# Nanobody mutations against a MIP18 family-like domain

The target is a MIP18 family-like domain-containing protein from Spirochaetota.

Target sequence: MDPEIKRRIDAALSRVKEPQSELPIVDLGLIHNINVNEIEKRIRLVLGIGTWRFQCPACSAINGVLKESITRRLREEFQAEFPDFAIEIE

Starting nanobody, numbered sequentially rather than by an antibody scheme: QVQLQESGGGLVQAGGSLRLSCAASGRTFSTRSVGWYRQAPGKEREFVATILNDGRTAYADSVKGRFTISRDNAKNTVYLQMNSLKPEDTAVYYCAAWRPFSVGDDDDVRGLKVYWGQGTQVTVSS

This is the structural model for those sequences.
């Protein structure tokens, strides 16, 4: 991976926090995977969902509203850093 | 590679206390976040508590005020102090460790790598 792309991904991730705890989502194990296709200009983020779940006490619940809020923030920050990339979040 | 081993589980009466330990062999915990999770029979594994590499903590609502997570990096160990135990706390408790997510240069880094322990049984009787 191009080191500059790596740096920009890390910068975008650092600006996303879990809304109730205000802890960085990267520290909470909420990002499972990121795939970058530089040729096709696509970035796919996979959130940590499924067989293991993180539940933040300050968040009161793991629900669709919380996931939607984090997804929105991730999309905003990644679109700002990569305006020519398609951003997919699942 | 990190291997994790839980200890300190057992049988305790309601209202009692236990302290669980999660010891790592190999690489140190100092750069890793550590979490405790539990799984009761017939239920999905659920989050209990986490301690970040910088010492900040988070707890599930069901254990807040009763459980305390702490770390001793010199001993490469994370603890879960469980007070005021209830029968609903009965479960197998697992520790897990992971690094803060960052996109690495290594092609083998395809996502979050979570290391899990084997589990320790906690049984709270009425």
């Amino acid at each position: 991976m191009d080191p500059e792309i790596k740096r920009r991904i890390d910068a975008a991730l650092s600006r996303v926090k879990e809304p109730q705890s205000e802890l960085p989502i990267v520290d909470l194990g909420l990002i499972h995977n990121i795939n970058v296709n530089e040729i096709e200009k696509r970035i796919r983020l996979v959130l940590g969902i499924g067989t293991w779940r993180f539940q933040c006490p300050a968040c009161s619940a793991i629900n669709g509203v919380l996931k939607e809020s984090i997804t929105r923030r991730l999309r905003e920050e990644f679109q700002a850093e990569f305006p020519d990339f398609a951003i997919e979040i699942e | 590679q990190v291997q994790l081993q839980e200890s300190g589980g057992g049988l305790v009466q309601a209202g009692g206390s236990l302290r669980l330990s999660c010891a790592a062999s190999g690489r140190t915990f100092s750069t890793r976040s550590v979490g405790w999770y539990r799984q009761a029979p017939g239920k999905e594994r659920e989050f209990v508590a986490t301690i970040l590499n910088d010492g900040r903590t988070a707890y599930a609502d069901s254990v807040k005020g009763r459980f305390t997570i702490s770390r001793d990096n010199a001993k490469n160990t994370v603890y879960l102090q469980m007070n005021s135990l209830k029968p609903e706390d009965t479960a197998v408790y697992y520790c897990a460790a992971w690094r803060p997510f960052s996109v690495g240069d290594d092609d083998d880094v395809r996502g979050l790598k979570v290391y899990w322990g084997q589990g320790t049984q906690v049984t709270v009787s009425s």

All structures and binding effects here are computed and would still need testing in the lab.

1. With the starting nanobody as the template, the first design mutates tryptophan 98 to histidine. This CDR3 tryptophan hydrogen bonds to the backbone of target Asp27 and lies against Leu28 and Gly29. Predicted affinity decreases. No reliable binding pose emerges, possibly because the smaller ring cannot cover the same surface.

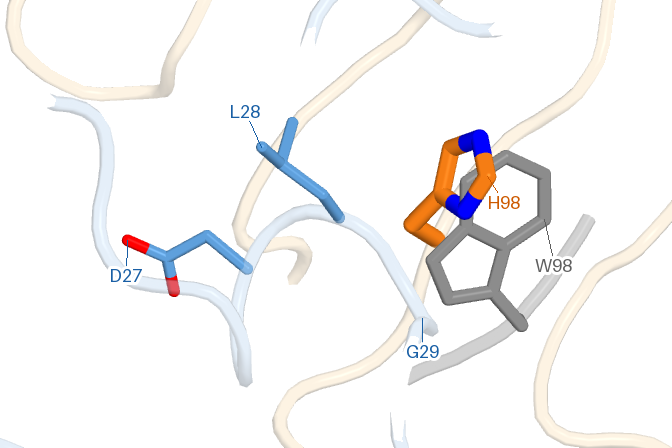
Tryptophan 98 to histidine near target Asp27, Leu28 and Gly29, with the old side chain gray, the new one orange and target residues blue. These views use one predicted model apiece and draw its polar contacts as dashes; the text counts only contacts that most of the models share.

2. In CDR2, the mutation is tyrosine 59 to aspartate, at a position with no stable target contact. The modelled interaction gets stronger, and this design becomes the template. Asp59 makes no stable contact either, so the contacts do not explain the gain.

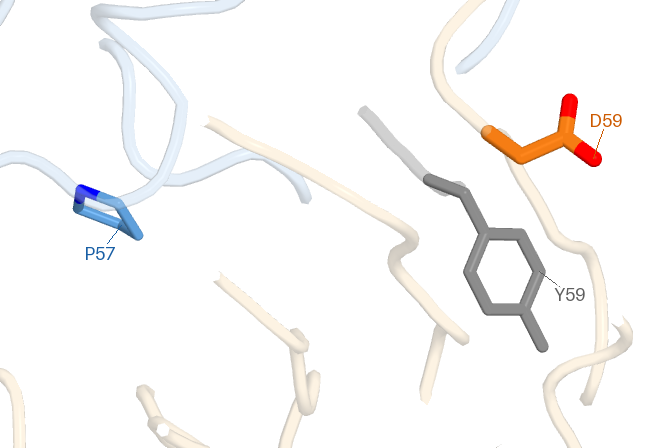
Tyrosine 59 to aspartate, shown with target Pro57.

3. Proline 100 to valine replaces a CDR3 residue that rests against target Asp27. This is expected to hurt badly. The complex cannot be modelled with confidence, which suggests that proline's constrained backbone helps hold the loop in its binding shape.

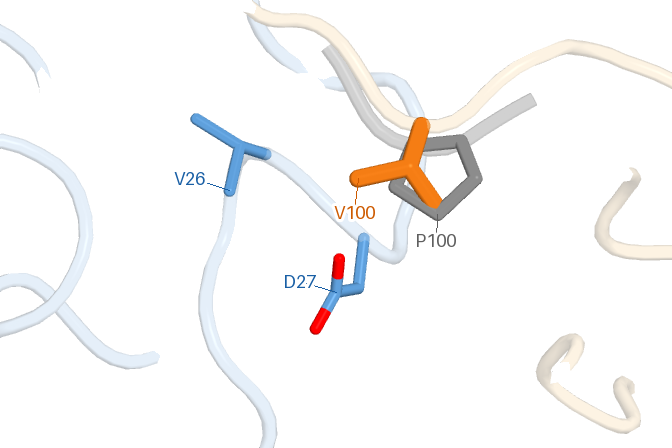
Proline 100 to valine beside target Val26 and Asp27.

4. Leucine 112 to isoleucine alters a CDR3 residue that contacts target Gly29 and Pro57 and shares a backbone hydrogen bond with His32. Predicted affinity decreases sharply. The nanobody has no dependable placement; branching closer to the backbone may disturb both the packing and the hydrogen bond.

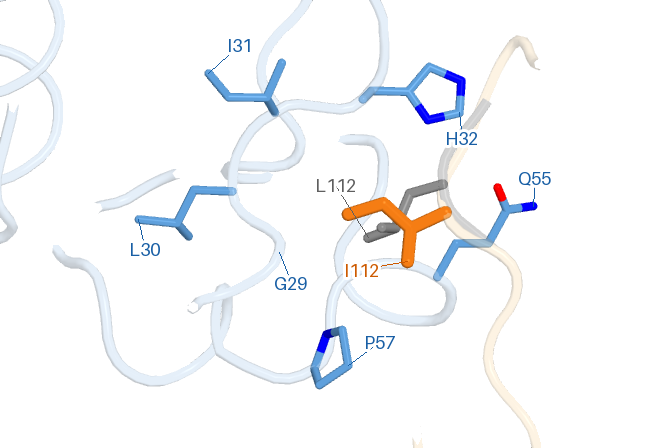
Leucine 112 to isoleucine among target Gly29, Ile31, His32 and Pro57.

5. This design combines serine 102 to alanine with aspartate 108 to arginine, both in CDR3. Ser102 hydrogen bonds to target Asp10, and the Asp108 backbone to target Asn33. The modelled interaction gets weaker. Ala102 has no lasting contact, and Arg108 only grazes target Met1 and Asn33 through Val36. Either lost hydrogen bond could contribute.

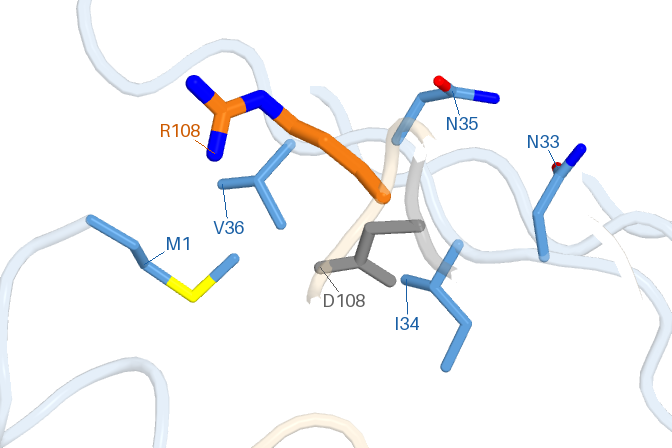
Aspartate 108 to arginine near target Met1 and Asn33 through Val36.

6. Next is tryptophan 98 to glutamine. In this template, the indole bonds to the target's Asp27 backbone and contacts Leu28, Gly29 and Pro57. A large decrease in predicted affinity follows, with no trustworthy pose. Glutamine can also donate a hydrogen bond, so the broad aromatic surface is probably what is missing.

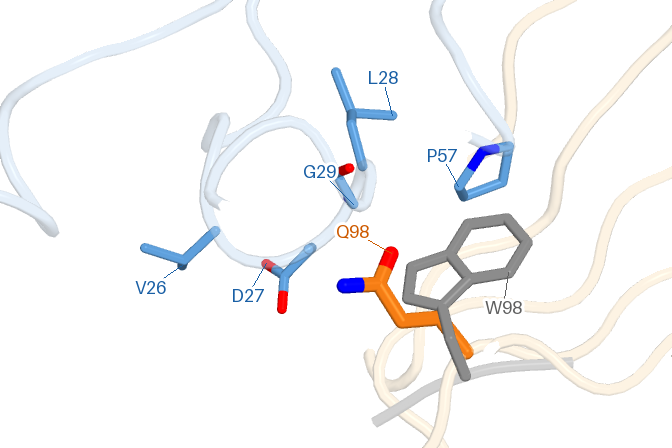
Tryptophan 98 to glutamine, overlaid on the template's pose, with target Asp27, Leu28, Gly29 and Pro57.

7. Tryptophan 98 to asparagine is paired with phenylalanine 101 to histidine. Trp98 covers the target's Asp27 to Gly29 and Pro57, while Phe101 contacts target Leu13, Val26, Ile31, Asn33 and Ile34 and bonds backbone to backbone with Val26. The modelled interaction gets much weaker. No convincing pose remains, plausibly because both replacements are smaller and more polar, though their effects cannot be separated.

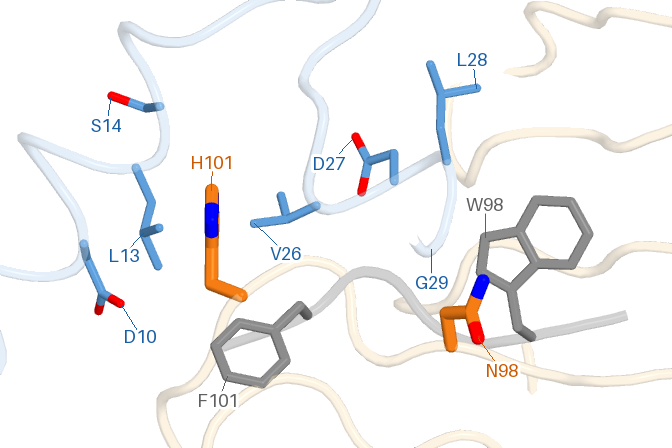
Tryptophan 98 to asparagine and phenylalanine 101 to histidine, with target Leu13 and Val26 through Gly29.

8. Tryptophan 98 to lysine and proline 100 to histidine replace two residues that meet target Asp27, the tryptophan also reaching Leu28, Gly29 and Pro57. Together they are expected to hurt severely. The pose is uncertain, as it is with the earlier single mutations at either position.

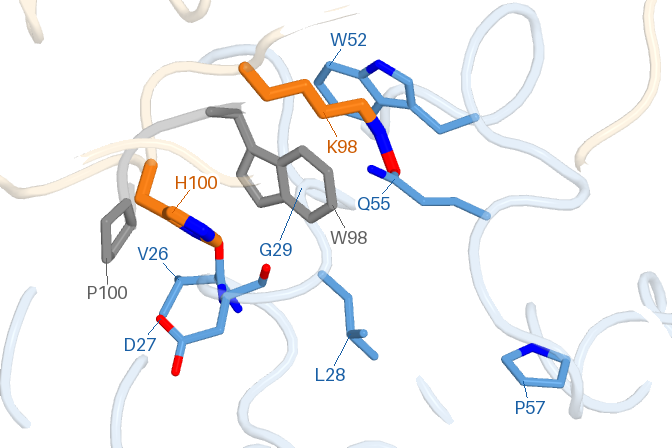
Tryptophan 98 to lysine and proline 100 to histidine near target Asp27, Leu28, Gly29 and Pro57.

9. Leucine 52 to isoleucine changes a CDR2 residue lying against target Leu23 and Asp27. Predicted affinity increases, making this the new template. Ile52 has the same partners, so its shape may simply fit them better while keeping the contact nonpolar.

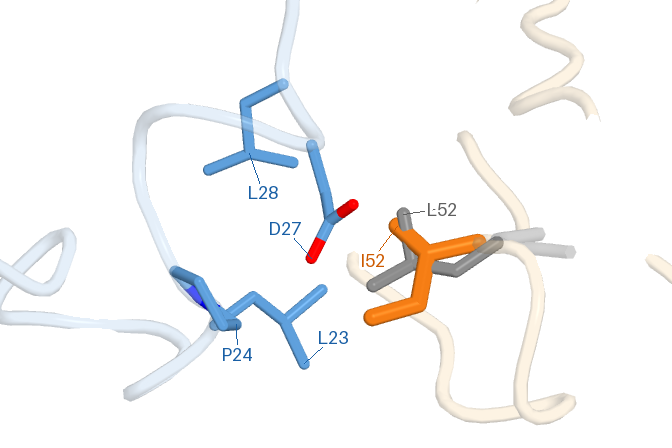
Leucine 52 to isoleucine beside target Leu23, Pro24, Asp27 and Leu28.

10. Here the CDR3 mutations are arginine 99 to serine and phenylalanine 101 to aspartate. Arg99 only brushes target Val26, whereas Phe101 occupies the patch around target Leu13, Val26, Ile31 and Ile34. The modelled interaction gets weaker. Neither new residue holds a contact, and the nanobody shifts: Pro100 meets target Val26 and Arg110 gains a backbone bond to target Ile34, but framework Tyr37 loses target Pro57 and Phe47 loses its bond to target Ser60. A carboxylate probably suits the hydrophobic patch poorly, although Ser99 may share the blame.

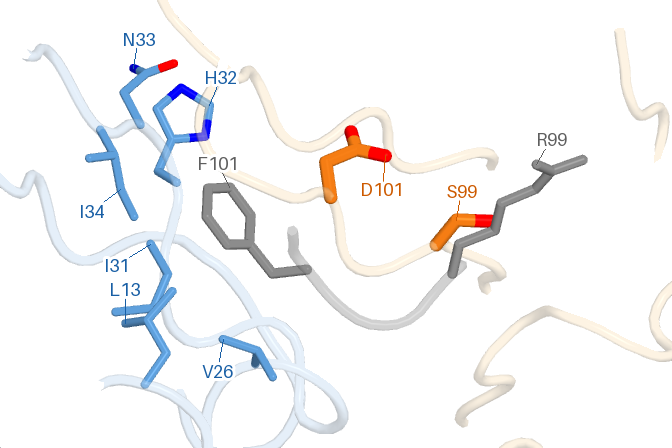
Arginine 99 to serine and phenylalanine 101 to aspartate, with target Leu13, Val26, Ile31 and Ile34.

11. Aspartate 105 to glycine removes a CDR3 side chain in marginal contact with target Met1. Predicted affinity is about the same, and the template stays. Gly105 has no persistent contact, but there is apparently little to lose here.

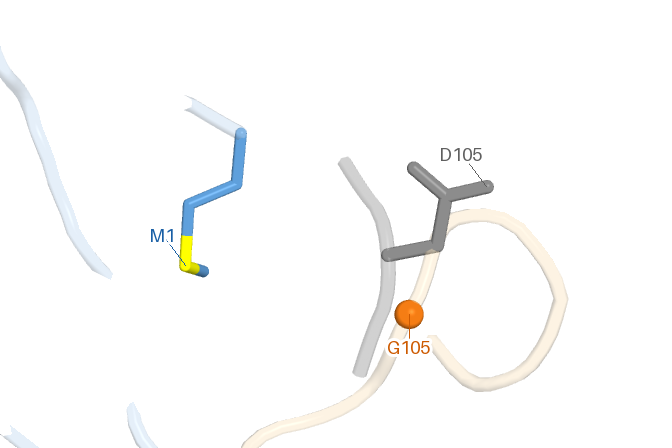
Aspartate 105 to glycine near target Met1.

12. Glycine 104 to arginine enlarges the neighboring residue, which also just skims target Met1. This is expected neither to help nor to hurt, and is not kept. Arg104 only brushes target Lys6, so it probably points mostly into solvent.

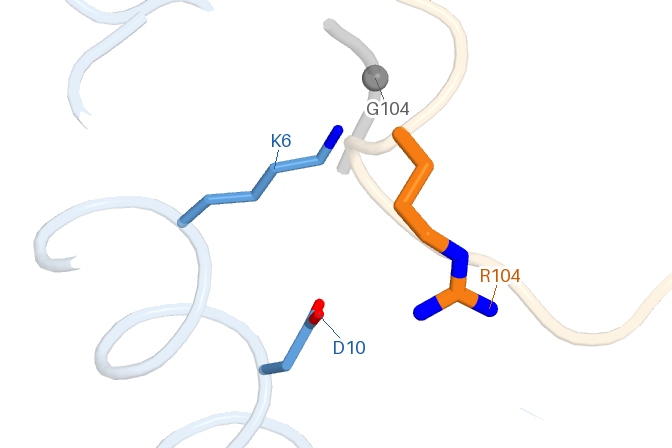
Glycine 104 to arginine with target Lys6 and Asp10.

13. Further along CDR3, valine 109 to aspartate comes with arginine 110 to glycine. Val109 sits against target Asn33, and Arg110 has no regular partner. The modelled interaction gets stronger, and both mutations join the template. Asp109 holds no contact and Gly110 hardly reaches target His32, while Pro100 loses its packing on target Asp27 and Leu112 on target Pro57. These contacts do not account for the gain; altered loop flexibility or charge might.

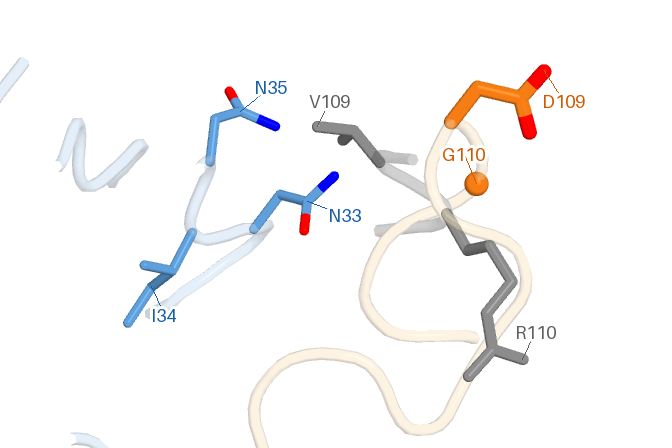
Valine 109 to aspartate and arginine 110 to glycine beside target Asn33, Ile34 and Asn35.

14. Valine 103 to tyrosine changes a CDR3 residue that contacts target Met1, Lys6, Ile9 and Ile34 and hydrogen bonds through its backbone to Lys6 and Asp10. Predicted affinity hardly moves, so valine stays. Tyr103 keeps all of these and adds target Val36, suggesting room for a ring but little reward.

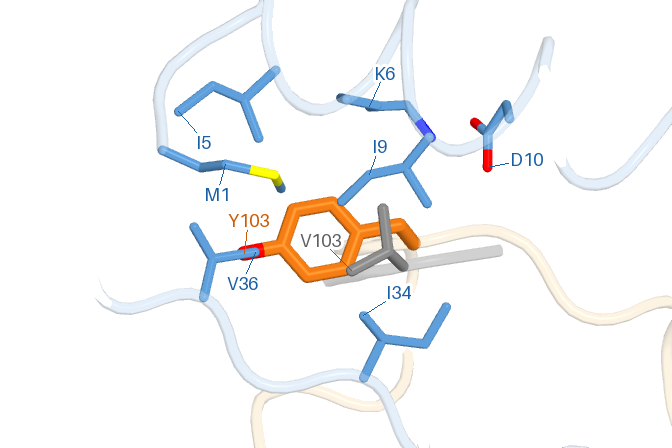
Valine 103 to tyrosine among target Met1, Lys6, Ile9, Ile34 and Val36.

15. Aspartate 108 to asparagine neutralizes a residue with no stable target contact in the current template. The modelled interaction is essentially unchanged, and Asp108 is retained. Asn108 grazes target Asn33. The nanobody's Thr50, Pro100 and Phe101 pick up target Leu28, Asp27 and His32, respectively, while Phe47 stops packing against target Ser60. These changes may be minor or may cancel out.

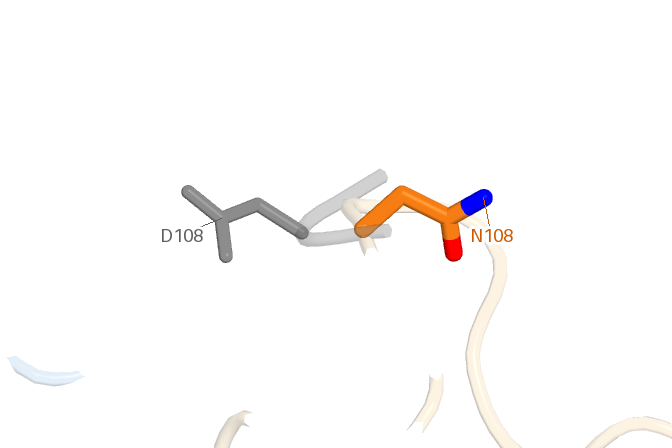
Aspartate 108 to asparagine, with no target residue near enough to show.

16. Isoleucine 52 to asparagine accompanies proline 100 to tyrosine. Ile52 rests on target Leu23 and Asp27, while Pro100 now only lightly touches target Val26 and Asp27. Predicted affinity decreases steeply, and no reliable pose is found. Lost nonpolar packing, lost loop rigidity or both could be responsible.

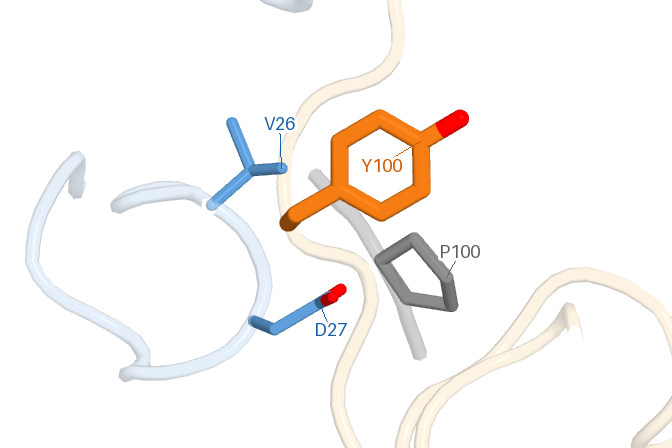
Proline 100 to tyrosine beside target Val26 and Asp27.

17. Phenylalanine 101 to leucine replaces the ring that contacts target Leu13, Val26, Ile31, Asn33 and Ile34. The mutation is expected to hurt. Leu101 reaches target Ile31 through Ile34 but loses Leu13 and Val26, including the backbone bond. Elsewhere, Pro100 regains packing on target Asp27, and Phe47 loses it on target Ser60. Leucine is hydrophobic but seems too small to span the patch.

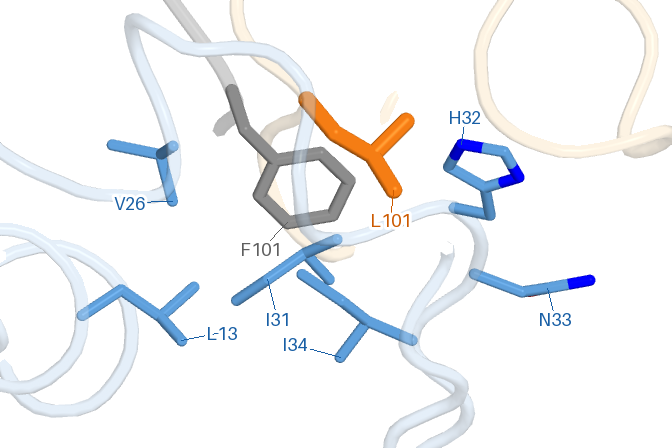
Phenylalanine 101 to leucine with target Leu13, Val26 and Ile31 through Ile34.

18. Tryptophan 98 to lysine is combined with valine 103 to tryptophan. Trp98 engages target Asp27 to Gly29 and Pro57, and Val103 engages target Met1, Lys6, Ile9, Asp10 and Ile34. The modelled interaction gets far weaker. Trp103 keeps those partners, though not the bond to Lys6, while Lys98 merely skims target Leu28 to Leu30 and Ile62. The nanobody shifts, bringing Lys113 onto target His32 but breaking the Tyr37 and Phe47 bonds to target Pro57 and Ser60. Earlier single mutations make the loss of Trp98 the likelier cause, but Trp103 is untested alone.

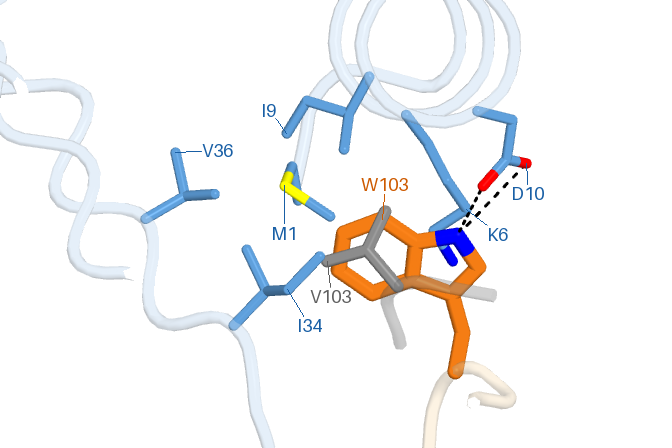
Valine 103 to tryptophan among target Met1, Lys6, Ile9, Asp10 and Ile34.

The best overall is design 13, which carries leucine 52 to isoleucine, tyrosine 59 to aspartate, valine 109 to aspartate and arginine 110 to glycine. Its interface is confidently predicted, and its modelled interaction is far stronger than the starting nanobody's.

Final sequence: QVQLQESGGGLVQAGGSLRLSCAASGRTFSTRSVGWYRQAPGKEREFVATIINDGRTADADSVKGRFTISRDNAKNTVYLQMNSLKPEDTAVYYCAAWRPFSVGDDDDDGGLKVYWGQGTQVTVSS

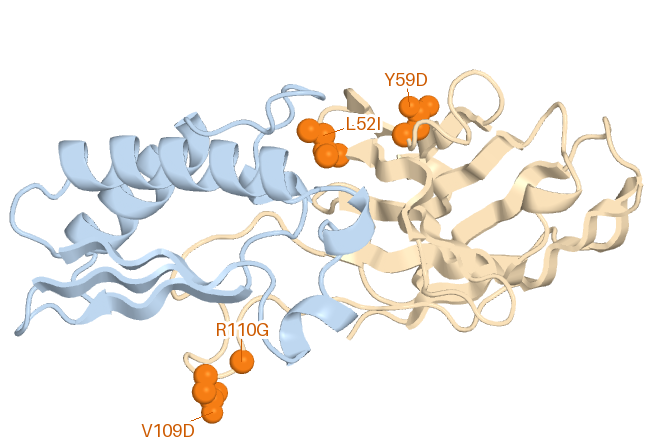
The final complex, with the target pale blue, the nanobody pale orange and the mutated side chains as orange spheres.

For this target, the predictions favor two aromatic anchors in CDR3: Trp98, bonding to the target's Asp27 backbone and covering Leu28, Gly29 and Pro57, and Phe101, spanning target Leu13, Val26, Ile31 and Ile34. They also favor proline at 100 and leucine over isoleucine at 112. Ser102 and the Val103 backbone hydrogen bond to target Lys6 and Asp10. Position 103 accepts valine or tyrosine, and 104 and 105 tolerate the mutations tried, although Asp105 forms a salt bridge with target Lys6 in the final model.

Outside CDR3, isoleucine is preferred to leucine at 52, where it joins Ser33 and Arg56 in covering target Leu23 and Asp27. Framework Tyr37, Arg45 and Phe47, never varied here, hydrogen bond to target Pro57, Phe54 and Ser60. The nanobody's Asp59 and its Asp109 and Gly110 pair are expected to help despite making little contact. The main things to avoid are smaller or polar replacements for either aromatic anchor and the loss of Pro100.